Interviewer: How does a nanobody grip a surface made mostly of loops, where greasy side chains lie among charges and exposed backbone? That is the problem at this site on a Rid family hydrolase from Dialister.

The target is: MSEIQFKNGNGRFSEAVIHSGIIYTSGIVGDTPGADASLQTKEILAHFDRILAENHSDRKHILDLTVIIPDIRKNVNVVGDIINAWVNQDALPARFTYQGLLVSPLWNVEISMRAAQKS

The starting nanobody is: QVQLVESGGGLVQAGGSLRLACIASGRTSSLDFMAWFRQAPGKEREFVAAIRLSDGSTYYGESVKGRFTISRDNAKNTVYLQMNRLKPEDTAVYFCAALKLLDKGPPPREVEAFWGQGTQVTVSS

The two are predicted to dock like this:
Amino acid sequence: MSEIQFKNGNGRFSEAVIHSGIIYTSGIVGDTPGADASLQTKEILAHFDRILAENHSDRKHILDLTVIIPDIRKNVNVVGDIINAWVNQDALPARFTYQGLLVSPLWNVEISMRAAQKS
Amino acid sequence: QVQLVESGGGLVQAGGSLRLACIASGRTSSLDFMAWFRQAPGKEREFVAAIRLSDGSTYYGESVKGRFTISRDNAKNTVYLQMNRLKPEDTAVYFCAALKLLDKGPPPREVEAFWGQGTQVTVSS
Repeated sequence: MSEIQFKNGNGRFSEAVIHSGIIYTSGIVGDTPGADASLQTKEILAHFDRILAENHSDRKHILDLTVIIPDIRKNVNVVGDIINAWVNQDALPARFTYQGLLVSPLWNVEISMRAAQKS
Repeated sequence: QVQLVESGGGLVQAGGSLRLACIASGRTSSLDFMAWFRQAPGKEREFVAAIRLSDGSTYYGESVKGRFTISRDNAKNTVYLQMNRLKPEDTAVYFCAALKLLDKGPPPREVEAFWGQGTQVTVSS
């Protein structure tokens, strides 16, 4: 029976859950509400780098990214370009990008990630 | 529970400068950011600048970076927006906002926002 690890909870949900060597993140938003999608995307990816490093993973072990953009017509290119520059070019993850409303109109992008742990 | 009063708007020639001020009162100790947004007629509200109150870090929209500076005076609960090299495209109502992150653990998800009534900035060519 594999142990389930619940990481960095806020009393309502976990930042990440780990089971059978797979990291499942929550949807992650940026740190600066109201900032444009460019800054918020960079803030999210910094959180992913931290989560990966804390849990024995890296950008070579990302399995998928799910990207939600409230105004996809305005922002998909800048968000996509920033993600494309950040990912490991030899280990490109699966990706879904779609339009959806977020819990506050001050968030312009939300991303979740699944990643495999190393060894 | 937070009141915001903006001042300093007006008419200015292109290339000129204005300084906006926002005075916060009420329960200000729990706020995480002070920020400026702007809205031109028929357009969506646009992020201009923010300052994180815990450490003073500043953030700017791409269209104003290098021309505008956000700052604060903690003793007076006042946040300023210094606007230099103004362009006609900067014409808008400028709103002060106070932002509180309701989920303090990572990731922050919900935001409570308090808004001022706005101050008009008009830049003539």

Designer: Every structure and outcome here is computed by comparing predicted complexes, not measured. Numbering runs sequentially along each chain, with no antibody scheme. Each design mutates the parent sequence, meaning the best so far.

Interviewer: Binder Glu110, in CDR3, forms a salt bridge with target Arg12. True or false: Glu110→Ile changes predicted binding very little.

Designer: True. Isoleucine only grazes target Arg12 and Val103, so the bridge seems dispensable. The parent sequence stays.

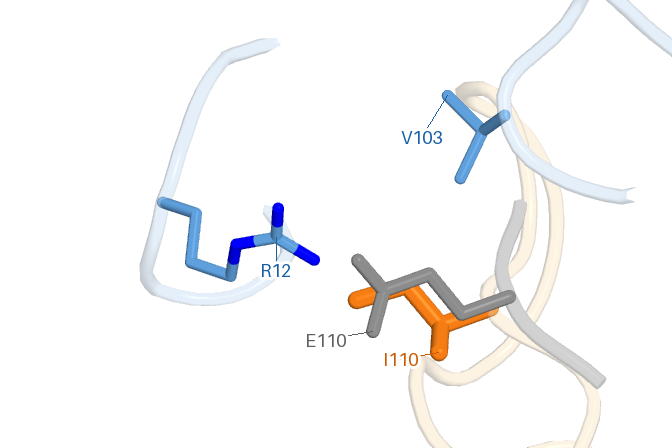
Binder Glu110→Ile, with the old side chain gray, the new one orange, and target Arg12 and Val103 blue. Here and below, any dashes link polar atoms that lie close in one sampled model; the text goes by what most predictions agree on, which may be fewer bonds.

Interviewer: Does replacing that same bridge through Glu110→Tyr hurt binding?

Designer: No, predicted binding is essentially unchanged. Tyrosine rests against target Val103, and binder Arg109 gains packing with target Trp107, perhaps offsetting the lost bridge. Glutamate stays.

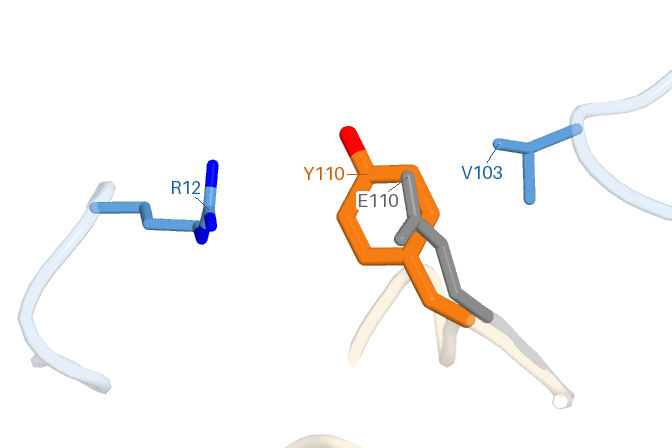
Binder Glu110→Tyr beside target Arg12 and Val103.

Interviewer: The backbone of binder Arg109 hydrogen-bonds to target Trp107. For Arg109→Gly, which way does binding move, if at all?

Designer: Downward: predicted binding deteriorates, and no reliable pose emerges. A backbone bond alone doesn't explain that, though glycine may loosen the loop or leave a gap.

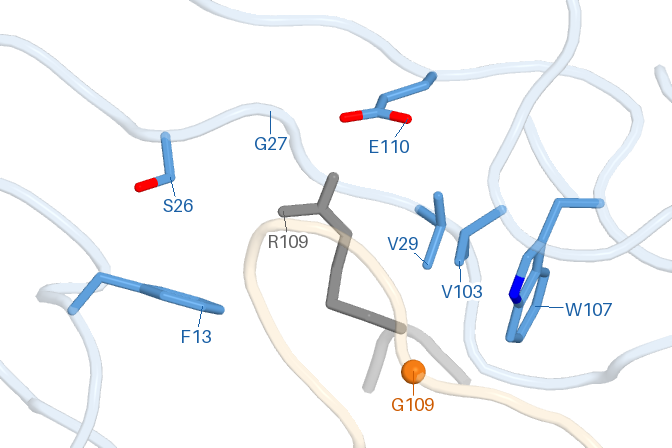
Binder Arg109→Gly among target Phe13, Val29, Val103 and Trp107.

Interviewer: Binder Arg52, in CDR2, just brushes target Asp31 and Thr32. Tell me whether Arg52→Tyr leaves binding better or worse.

Designer: Worse, in the prediction, with the binder's placement uncertain. Such light contacts offer little explanation; possibly a positive charge suits the neighborhood of target Asp31 better than a bulky ring.

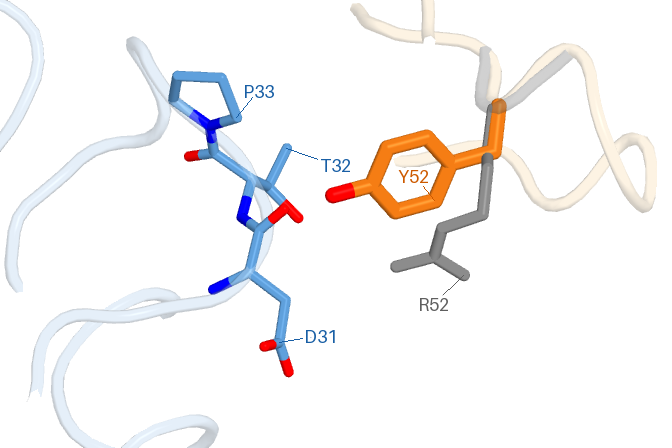
Binder Arg52→Tyr, overlaid on the parent's pose, near target Asp31, Thr32 and Pro33.

Interviewer: Binder Asp103, in CDR3, also pairs with target Arg12. True or false: Asp103→Ile makes little difference to predicted binding.

Designer: True. Isoleucine lies against target Asn10 and Arg12, so packing may substitute for the charge pair. The mutation isn't kept.

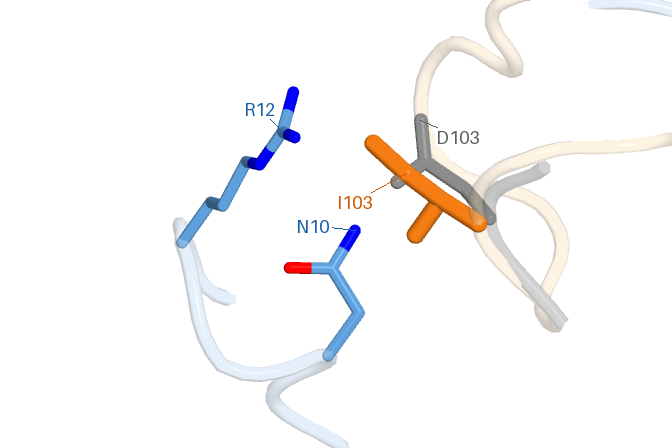
Binder Asp103→Ile with target Asn10 and Arg12.

Interviewer: Binder Gly105 scarcely reaches target Asn10. Does Gly105→Asp hurt binding?

Designer: No, modelled binding is about the same. Aspartate also just skims target Asn10, suggesting that this position has little to grip. Binder Arg109 picks up packing against target Trp107, but the parent sequence stands.

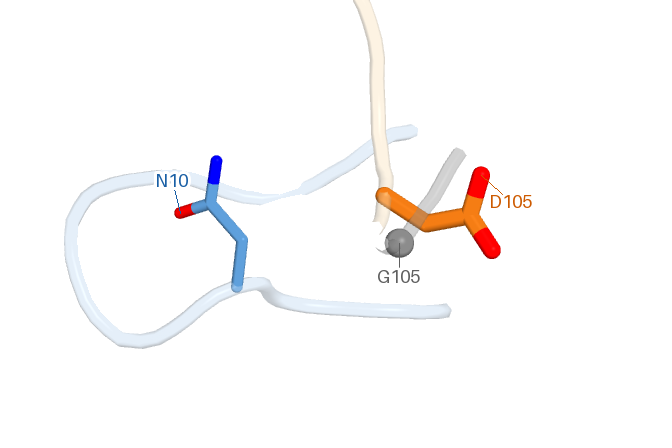
Binder Gly105→Asp near target Asn10.

Interviewer: Binder Pro107, in CDR3, sits against target Ile28. For Pro107→Ala, give the direction of any change in binding.

Designer: Upward: predicted binding improves, and this becomes the parent sequence. Alanine meets target Phe13, while binder Pro106 takes over target Ile28 and makes a backbone-to-backbone hydrogen bond with target Val29. Binder Leu101 also reaches target Trp107. Proline's ring restricts the backbone, so removing it probably lets the loop settle more closely.

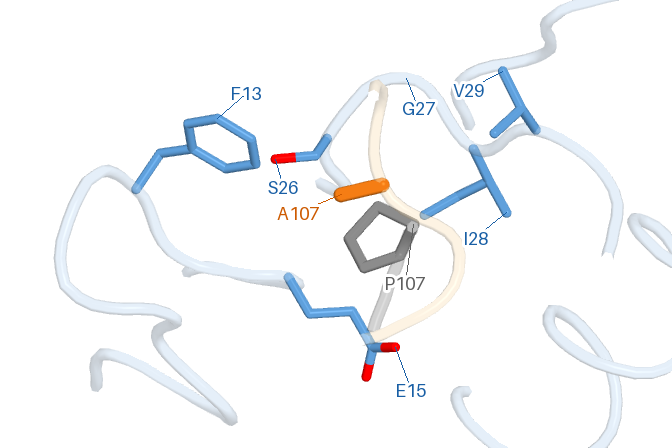
Binder Pro107→Ala among target Phe13, Ile28 and Val29.

Interviewer: Binder Arg109 now forms a salt bridge with target Asp31, bonds to target Gly30's backbone, and meets target Trp107 through both packing and its backbone bond. Is binding better or worse with Arg109→Gln?

Designer: It is predicted to be worse. Of those contacts, only the backbone bond to target Trp107 survives. Glutamine is polar, but apparently lacks the reach and charge for the rest.

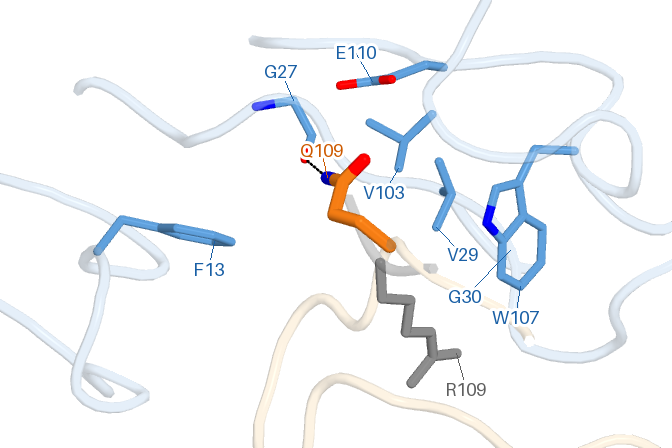
Binder Arg109→Gln near target Val29, Gly30 and Trp107.

Interviewer: Take the same arginine and its contacts. True or false: Arg109→Asp changes binding very little.

Designer: False; predicted binding deteriorates. Aspartate keeps the backbone bond and touches target Val29, but sits near the target's own Glu110, which probably repels it. Binder Pro106 trades target Ile28 and Val29 for Asn8, and binder Leu101 leaves target Trp107. A restored bridge between binder Glu110 and target Arg12 evidently doesn't compensate.

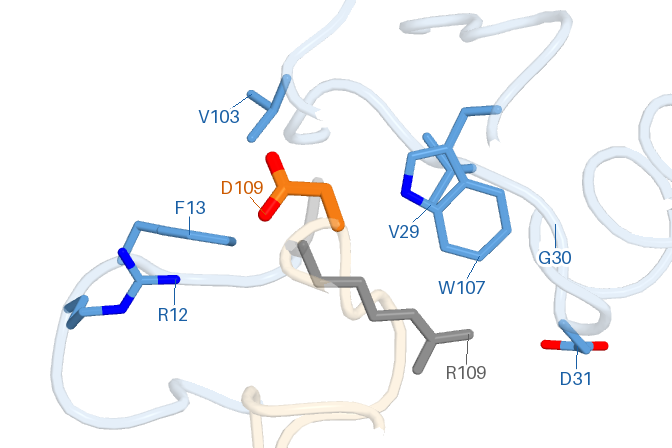
Binder Arg109→Asp with target Val29, Gly30, Asp31 and Trp107.

Interviewer: In this parent sequence, binder Glu110 leans on target Val103. Does Glu110→Tyr hurt binding here?

Designer: Yes, it hurts predicted binding. Tyrosine still touches target Val103, but binder Arg109 loses target Gly30 and Asp31, and framework Phe37 of the binder loses target Leu106. A mutation that was neutral earlier may now be costly because the rearranged loop has more to lose.

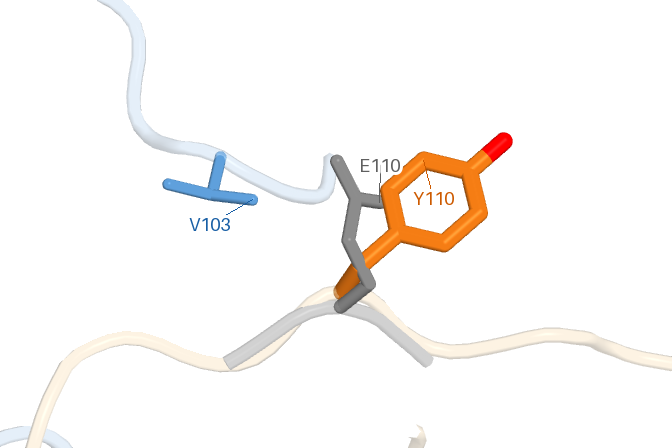
Binder Glu110→Tyr against target Val103.

Interviewer: Return to binder Arg109, which engages target Gly30, Asp31 and Trp107. In which direction, if any, does Arg109→Trp move binding?

Designer: Downward, by the prediction. Tryptophan keeps the backbone bond and lies against target Arg12 and Phe13, while binder Pro108 loses its contact with that phenylalanine. Aromatic bulk seems a poor replacement for arginine's polar links to target Gly30 and Asp31. Arginine stays.

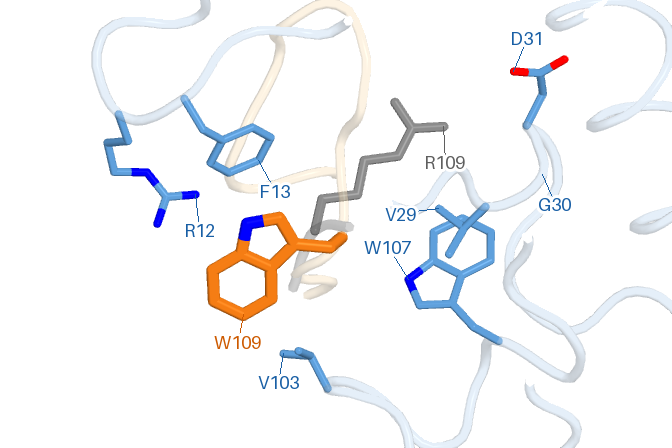
Binder Arg109→Trp among target Arg12, Phe13, Asp31 and Trp107.

Interviewer: Binder Leu99, early in CDR3, presses on target Pro33. Tell me whether Leu99→Gly leaves binding better or worse.

Designer: Far worse, as modelled, and there is no dependable pose. In the parent sequence, binder Phe33, Leu99, Leu101 and Val111 gather around that proline. Removing the leucine side chain likely opens a hole in this hydrophobic cluster, and may also slacken the loop's base.

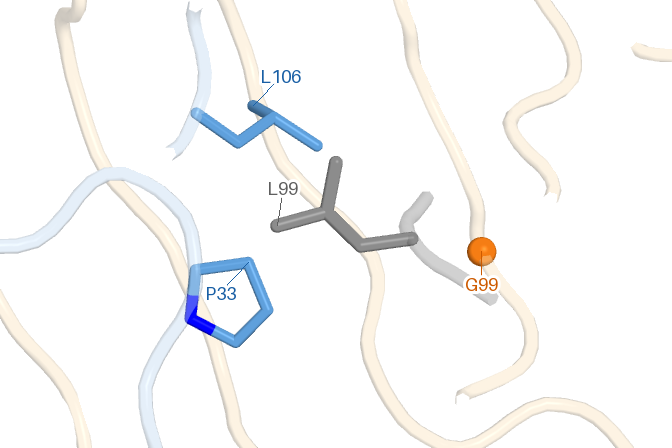
Binder Leu99→Gly beside target Pro33 and Leu106.

Interviewer: Binder Val111 nestles among target Pro33, Ser104, Leu106 and Trp107. True or false: Val111→Asp hardly alters binding.

Designer: False; predicted binding deteriorates sharply. Aspartate hydrogen-bonds to target Ser104 and touches target Val103, and the whole binder shifts. Its Phe33, Phe37 and Phe47 lose target Thr32, Gly34 and Ala35 respectively, while new contacts form at target Pro105 and Leu106. The likely cause is the cost of burying a charge in a greasy hollow.

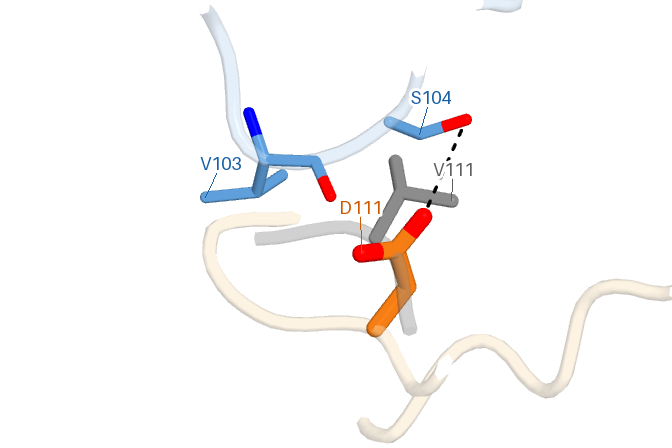
Binder Val111→Asp near target Val103 and Ser104, with the old binder overlaid on the new pose.

Interviewer: Binder Leu101 touches target Pro33 and Trp107. Does Leu101→Tyr hurt binding?

Designer: No, computed binding is essentially unchanged. Tyrosine keeps both contacts and bonds to target Asp31's backbone, and binder Glu110 regains target Arg12. However, binder Pro106 lets go of target Ile28 and Val29, so gains and losses may cancel. Leucine stays.

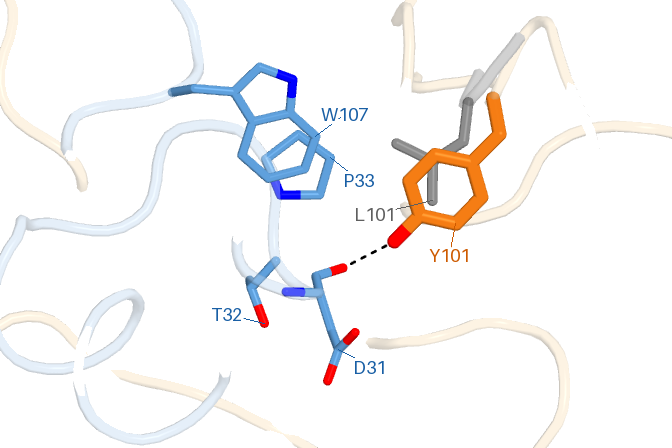
Binder Leu101→Tyr with target Asp31, Pro33 and Trp107.

Interviewer: Binder Tyr59, in CDR2, lies against target Thr32 and Leu39. For Tyr59→Asn, indicate the direction of any change.

Designer: Upward: predicted binding improves, and the mutation joins Ala107 in the parent sequence. Asparagine keeps only the contact with target Leu39. The contacts don't explain the gain, though a smaller polar side chain may fit more easily here.

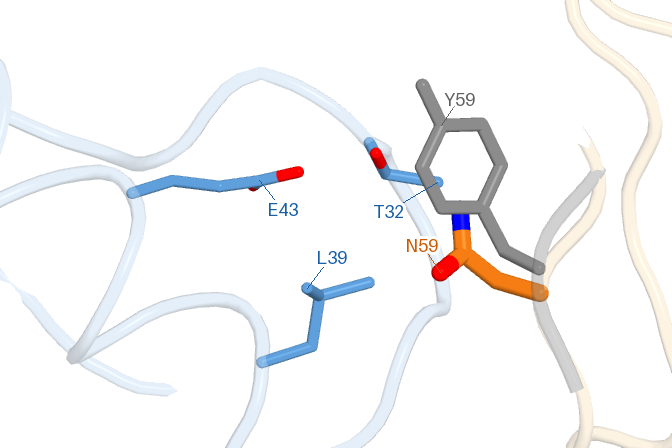
Binder Tyr59→Asn near target Thr32, Leu39 and Glu43.

Interviewer: Binder Pro108 contacts the target's Phe13, Gly27 and Glu110. Does Pro108→Gly leave binding better or worse than the parent sequence?

Designer: Better, in the prediction, so it is kept. Glycine exchanges that packing for a backbone-to-backbone hydrogen bond with target Gly27. Unlike proline, it has an amide hydrogen to donate, and its small size and flexibility probably let the two backbones approach.

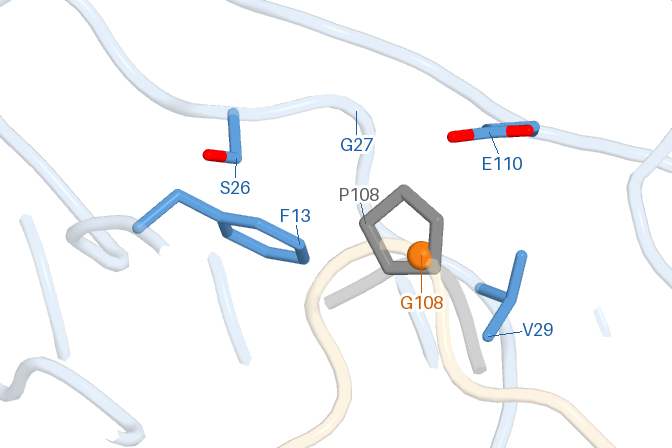
Binder Pro108→Gly among target Phe13, Gly27 and Glu110.

Interviewer: Which design comes out best overall?

Designer: The one combining Tyr59→Asn, Pro107→Ala and Pro108→Gly. It is predicted to bind far better than the start, with a confidently modelled interface.

Its sequence is: QVQLVESGGGLVQAGGSLRLACIASGRTSSLDFMAWFRQAPGKEREFVAAIRLSDGSTNYGESVKGRFTISRDNAKNTVYLQMNRLKPEDTAVYFCAALKLLDKGPAGREVEAFWGQGTQVTVSS

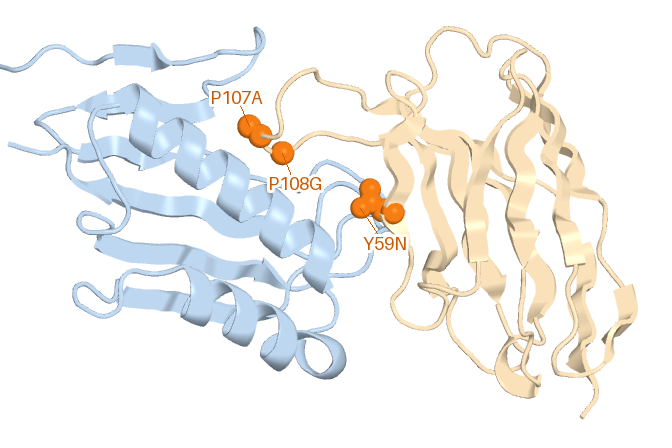
The whole final complex, with the target pale blue, the binder pale orange, and side chains that differ from the start as orange spheres.

Interviewer: What does this target want from a binder?

Designer: The predictions favor a hydrophobic grip around target Pro33, supplied by binder Phe33, Leu99, Leu101 and Val111, with the last two also reaching target Trp107. Tyrosine is tolerated at binder position 101. Alongside, they favor arginine at binder position 109, linking target Gly30, Asp31 and Trp107; glycine, glutamine, aspartate and tryptophan all fare worse.

They also favor alanine and glycine over proline at binder positions 107 and 108, apparently so that CDR3 can bond to the backbone of target Gly27 and Val29, and asparagine over tyrosine at binder position 59. Either salt bridge to target Arg12 looks individually expendable. On the binder, the predictions argue against stripping Leu99 of its side chain, putting aspartate at 111 or tyrosine at 52, and, once Ala107 is in place, putting tyrosine at 110.